Minibinder design review: an I42 chagasin domain target

The target is a proteinase inhibitor I42 chagasin domain-containing protein from Actinomycetes.

Target sequence: MAEVQVTDSGRVTSRVGDTVVVRLPENAATGYVWSVASLGDGLLLEEDSGSPVGSLSGGAPGEHVVRVQAEEPGTWHIDLQLARGWEAGPAEEKRITVEVS

Starting binder: GEYILLIVVKRDEKNPDDYFYIRNLYDPEKRRYLPGQRADAENFDPDKLTQDPTVELKLDKGPVTVTLENVEFEENEDIPDSFIGIKTVTINQ

Predicted complex (target, then binder):
């Protein structure tokens, strides 16, 4: 069982039982929050969390973490959006393509 | 339950006598922020260190209005012309 670290859109390879960990900058003071817009059926969401105190905690930027477990062989996607509650569309979108064998 | 409310007060660039809130509610059970909400900051006084804002929070079971007590606002190092306050709030739905 391995963890694959990801910080941007792209393609990663994994085996069934591996975990893909996506880490993205997040400063909630701006109102922007990452969310999982869609997740491939062969991936299981294990974590979708943000830092409770972003830049207030002494200079380290805040971070949103998404962890998924690869459950089935195939090509799957993790689609993420950065948005604020009063804006109609996302400010940013990321897509991670997970090739699972 | 108990939530952490991060309030950012920002000067309106087009109307410099006006301020607005960006409200960021952290759910410690989900371990994430809900998407930020914007509201007018009708009674914010930039010359006071401690204020009692009244805010509306949009939750899964509907909106809740809370008046916060003794929120200490500090200049925000990351966002120019803004102030930040943090308060733990108890909300029962």
């Amino acid at each position: 069982m391995a963890e694959v670290q990801v910080t941007d859109s792209g393609r990663v390879t994994s085996r069934v039982g591996d975990t893909v960990v996506v880490r993205l900058p997040e400063n909630a003071a701006t109102g922007y929050v990452w969310s999982v817009a869609s997740l491939g059926d062969g991936l299981l969401l294990e974590e979708d969390s943000g830092s409770p105190v972003g830049s207030l905690s002494g200079g380290a930027p805040g971070e949103h973490v998404v962890r998924v477990q690869a459950e089935e062989p195939g090509t799957w996607h993790i689609d993420l959006q950065l948005a604020r509650g009063w804006e109609a569309g996302p400010a940013e979108e990321k897509r991670i393509t997970v090739e699972v064998s | 339950g108990e939530y952490i409310l991060l309030i950012v007060v920002k000067r309106d660039e087009k109307n410099p006598d006006d301020y607005f809130y960006i409200r960021n509610l952290y759910d410690p059970e989900k371990r994430r922020y809900l998407p930020g909400q914007r509201a007018d900051a009708e009674n914010f006084d930039p010359d006071k260190l401690t204020q009692d804002p009244t805010v509306e929070l949009k939750l899964d079971k509907g909106p809740v209005t809370v008046t916060l007590e003794n929120v200490e606002f500090e200049e925000n190092e990351d966002i120019p012309d803004s102030f930040i306050g943090i308060k733990t709030v108890t909300i029962n739905q």

Every structure and outcome here is a computed view of the interface, not a laboratory measurement.

The first trial modifies the binder through V8I, Y33V and Q37A, and its predicted affinity falls sharply. In the starting design, binder Y33 lies against target A28, V33 and P52 and hydrogen-bonds to the P52 backbone. Binder V8 touches target A29, and binder Q37 grazes target W86. Afterward, the binder cannot be placed reliably. Valine lacks tyrosine's reach and hydroxyl, a plausible cause, though not an isolated one. The starting design remains the template, the design on which the next trial builds.

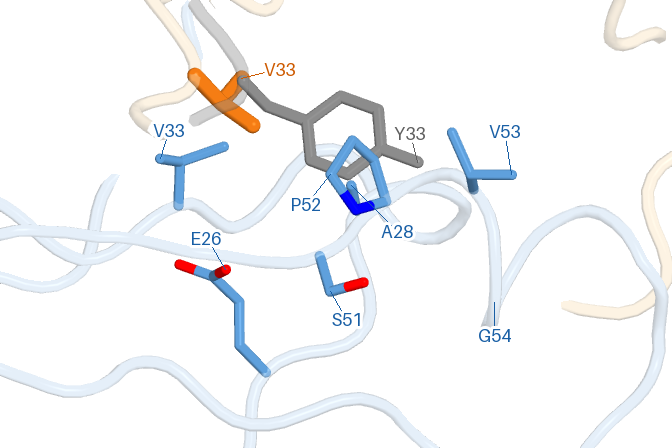
Binder Y33V near target A28, V33 and P52, with the old side chain gray, the new one orange and target residues blue. In every panel, a dashed line is a polar contact in that particular model; a bond that most other predictions lack is treated as absent in the text.

I4R, K30H and Y33G in the binder are expected to lower affinity greatly. Binder I4 only brushes target P52, as binder K30 does target D48 and S49, so losing the tyrosine ring seems the likeliest reason that no dependable pose emerges. The template stands.

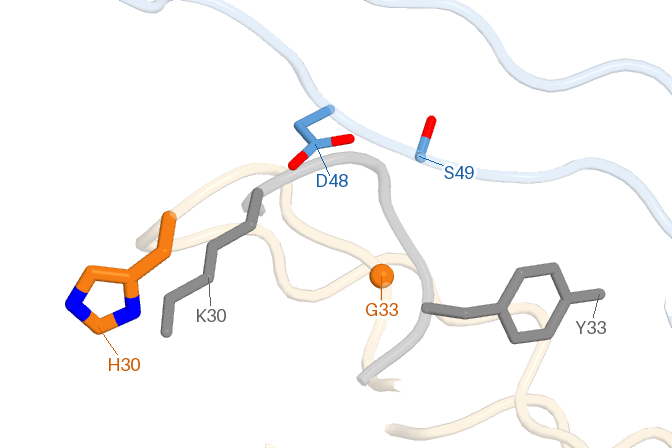
Binder Y33G and K30H with target D48 and S49, the old binder overlaid on the new pose.

What is modeled next is Y26R, Y33N and I84F, and the set appears to impair binding severely. In the template, binder Y26 hydrogen-bonds to the backbone of target G50 and rests on S51 and P52, while binder I84 meets target L56. Trading both rings for polar side chains probably uncovers target P52, but the new arrangement is uncertain. Nothing is kept.

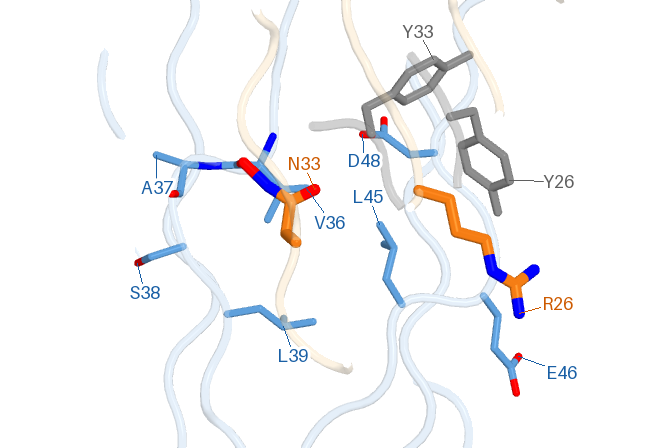
Binder Y33N and Y26R with target V36, L39, E46 and D48, the old binder overlaid on the new pose.

With I22A and Y33R, predicted affinity again drops steeply. Binder I22 had packed against target T30 and W86. Alanine is probably too short for that role, and flexible, charged arginine is a poor copy of an aromatic ring. No credible pose remains, and the pair is dropped.

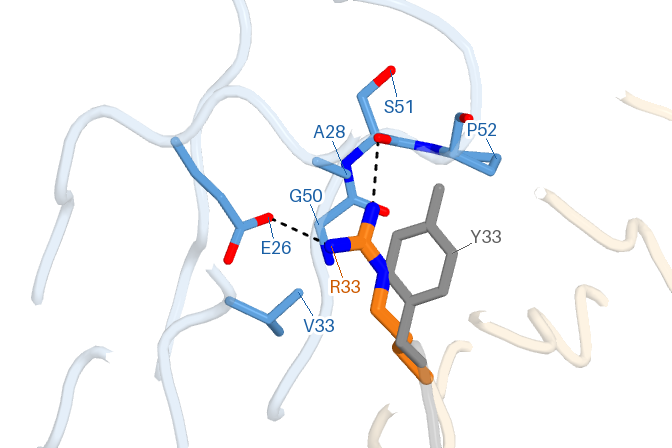
Binder Y33R with target A28, V33 and P52, the old binder overlaid on the new pose.

Y26F, R31T and D78Y are expected to weaken binding greatly. Phenylalanine lacks the hydroxyl that binder Y26 can offer target G50. Binder R31 pairs backbone to backbone with that same glycine, and binder D78 skims target N27 and S55. The pose becomes unreliable even with binder Y33 intact, perhaps because the attachment at target G50 is disturbed. The template is unchanged.

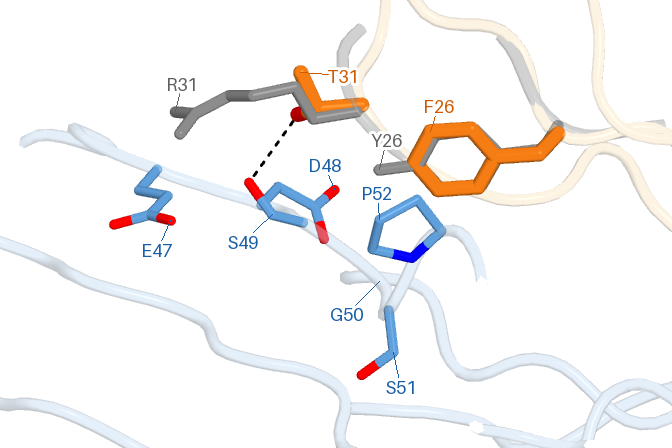
Binder Y26F and R31T beside target E47 through P52.

Modeled alone, P53V appears to enhance binding. Binder position 53 has no lasting target contact as either residue, so contacts do not explain the gain. Valine generally suits a strand better than proline and may steady the fold. This design becomes the template.

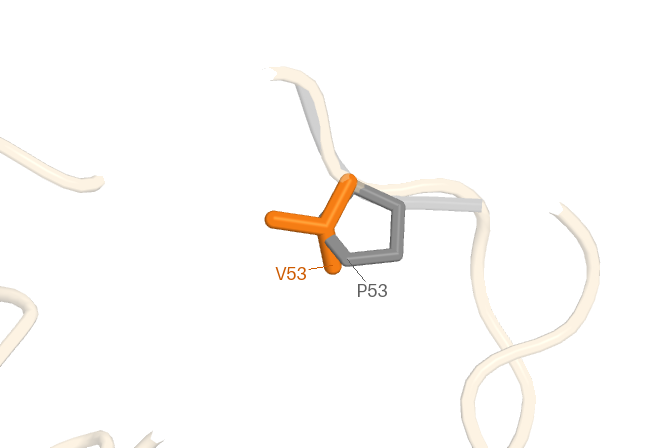
Binder P53V, with no target residue close enough to draw.

The binder is next modified through V8T and N24S, and its predicted affinity rises. Binder V8 only packed against target A29, whereas the similarly sized threonine hydrogen-bonds to its backbone. Binder S24 preserves asparagine's bond to the target A28 backbone and also packs on that residue. Binder Y33 gains a bond to the backbone of target V53. Small hydroxyl side chains seem to suit this short target helix, although their contributions cannot be separated. Both are carried forward.

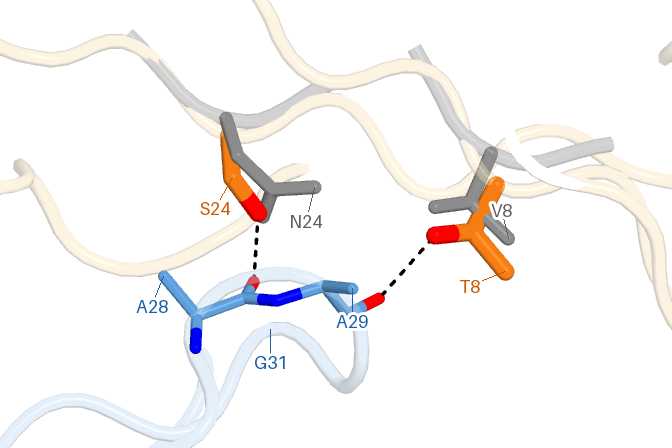
Binder N24S and V8T beside target A28, A29 and G31.

P28F, T67D and K87V are expected to raise affinity. None of these positions steadily touches the target before or after, though binder Y33 picks up packing on target V33 relative to the template. Any effect is presumably indirect. All three enter the template.

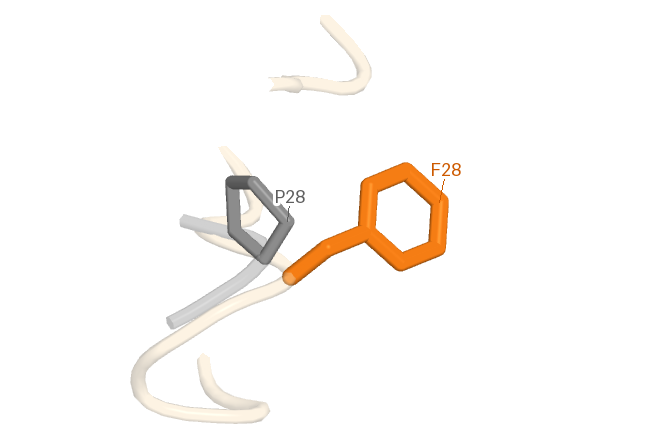
Binder P28F, with no target residue close enough to draw.

When S24R and R31N are modeled, they appear to impair binding severely. Binder position 24 gives up its hydrogen bond and packing at target A28 and meets target V33 instead. Binder N31 retains the backbone pairing with target G50 but loses the salt bridge that arginine makes to target E47 in this template. Binder I4 and L6 also lose their packing on target V53. Arginine may be too bulky beside the helix, and the lost charge pair may add to the cost. Neither is kept.

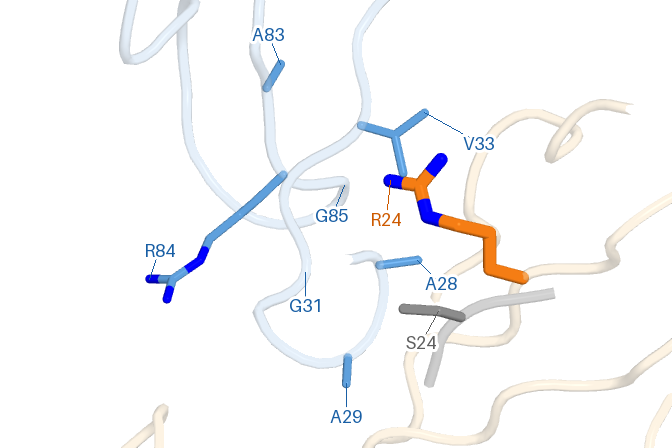
Binder S24R among target A28, A29, G31 and V33.

With I22V, S24E and K30Y, predicted affinity falls far below the template's, and the binder has no trustworthy placement. Binder K30 hardly touched target D48, so suspicion rests on the other positions. Valine shortens the side chain facing target T30 and W86, and glutamate cannot donate a hydrogen bond to the target A28 backbone as serine can. The set is discarded.

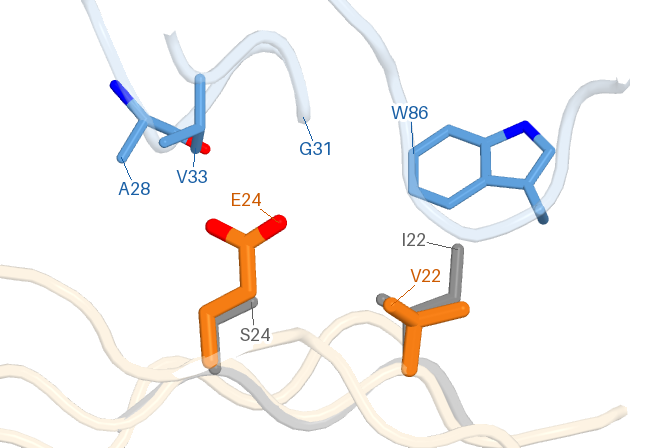
Binder I22V and S24E with target A28, G31, V33 and W86, the old binder overlaid on the new pose.

R38Y and E77Q are expected to lower affinity. Binder R38 lies against target W86, which the tyrosine only grazes, and binder I4 loses its packing on target V53. Binder position 77 makes no stable contact either way. A long, flexible cation may fit the tryptophan ring better than a rigid aromatic does here. The template stays.

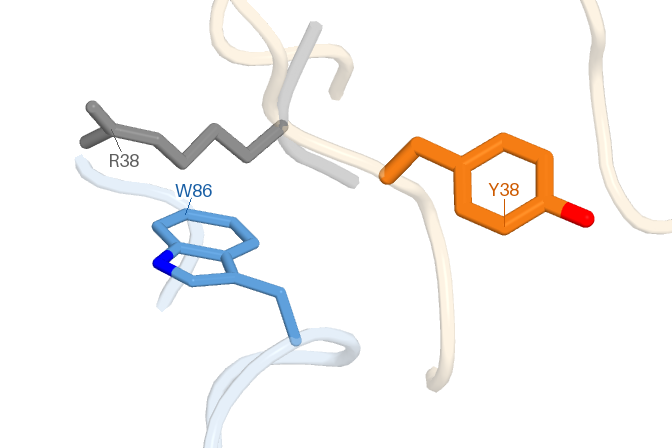
Binder R38Y beside target W86.

What is modeled in this trial is N43D, and it appears to leave binding essentially unaffected. Neither the amide nor the acid engages the target from this binder loop. The replacement is not adopted.

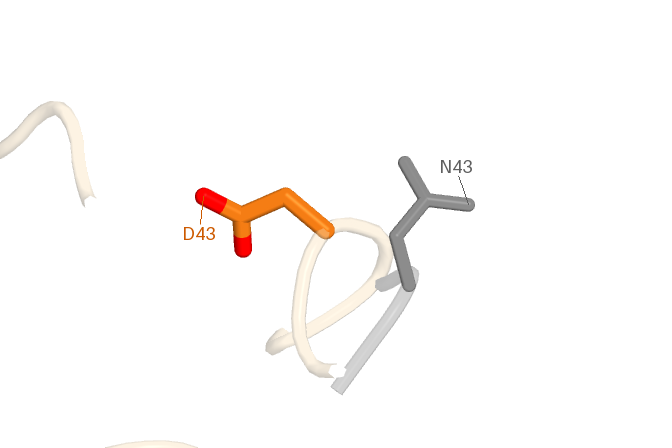
Binder N43D, with no target residue close enough to draw.

Through L6A, G36I and Q37V, predicted affinity falls sharply. Binder G36 makes backbone hydrogen bonds with target G31 and G85; isoleucine loses them and packs on target A28 and G31, suggesting that its bulk holds the loop away. Shortening binder L6 removes its packing on target A28 and A29, leaving target V53, while binder position 37 stays marginal. Binder R32 also lets go of target D48. The blame may be shared, and none of the replacements is kept.

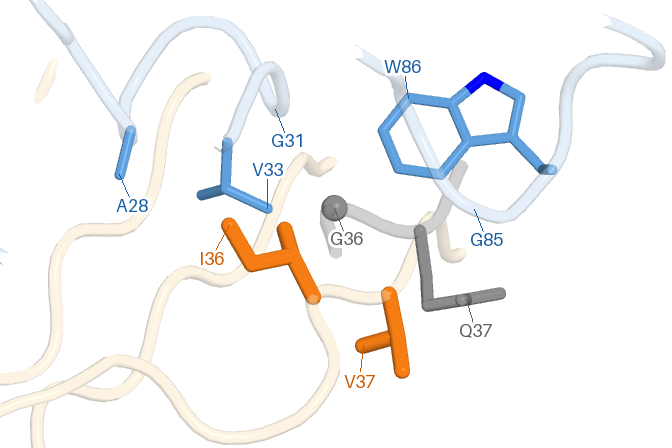
Binder G36I and Q37V near target A28, G31, G85 and W86.

I22V, F28K and N43D are expected to reduce affinity. The shorter binder V22 still reaches target W86 but no longer T30, and binder K10 now sits near the like charge of target R84. Binder positions 28 and 43 still lack steady target contacts. Since N43D alone was neutral, lost packing at position 22 or an indirect effect of F28K is the likelier cause. The template holds.

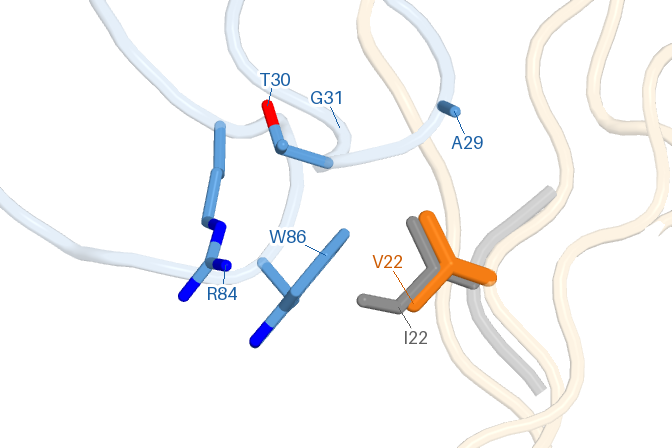
Binder I22V near target T30, R84 and W86.

Modeled together, V9T, R23L and D47N appear to enhance binding. None makes a persistent target contact in either form, so the interface offers no direct explanation. All three join the template.

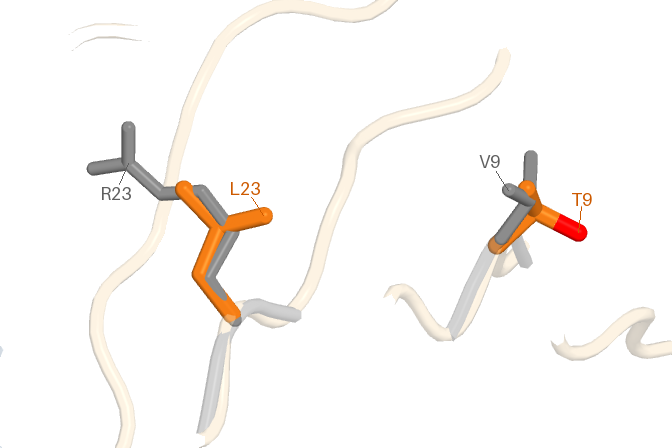
Binder V9T and R23L, with no target residue close enough to draw.

The binder is modified through R31A, Y33G and Q37R, and its predicted affinity drops steeply. Binder A31 keeps the backbone bond to target G50, and binder R37 only brushes target G85 and W86. Binder G33, however, scarcely reaches target V33 and forfeits the tyrosine's packing on target A28 and P52 and its bond to the target V53 backbone. The missing tyrosine is the most plausible cause, and the template is retained.

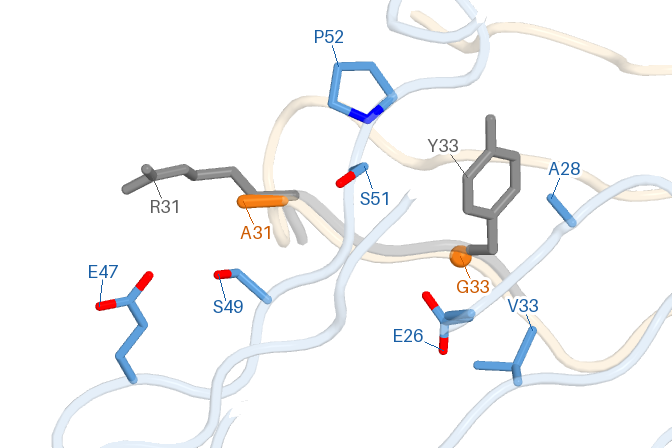
Binder Y33G and R31A near target A28, V33, E47 and P52.

The best design overall carries V8T, V9T, R23L, N24S, P28F, D47N, P53V, T67D and K87V. It is predicted to bind far better than the start, with a confidently modeled interface.

Final binder: GEYILLITTKRDEKNPDDYFYILSLYDFEKRRYLPGQRADAENFDPNKLTQDVTVELKLDKGPVTVDLENVEFEENEDIPDSFIGIVTVTINQ

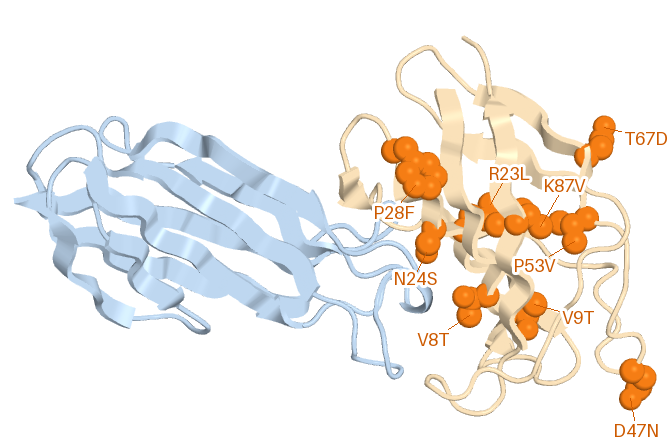
The final complex, with the target pale blue, the binder pale orange and side chains that differ from the start as orange spheres.

The predictions favor a binder that hydrogen-bonds to this target's exposed backbone and packs closely around those bonds. At the target's A28 to T30 helix, they favor small hydroxyl residues, binder T8 and S24, alongside hydrophobic L6, I22 and I79. Along target D48 to V53, they favor binder tyrosines at 26 and 33, backbone pairing at 31 and the retained R32. Near target G85 and W86, they favor binder glycine at 36 and arginine at 38. Replacements away from the interface, such as P53V, can also improve predicted binding.

The predictions disfavor losing either binder tyrosine, placing long charged residues at 24, adding bulk at 36, shortening 6 or 22, and putting tyrosine at 38. Each warning rests on combined replacements, and the most consistent concerns binder Y33: every trial that replaces it is predicted to bind far worse.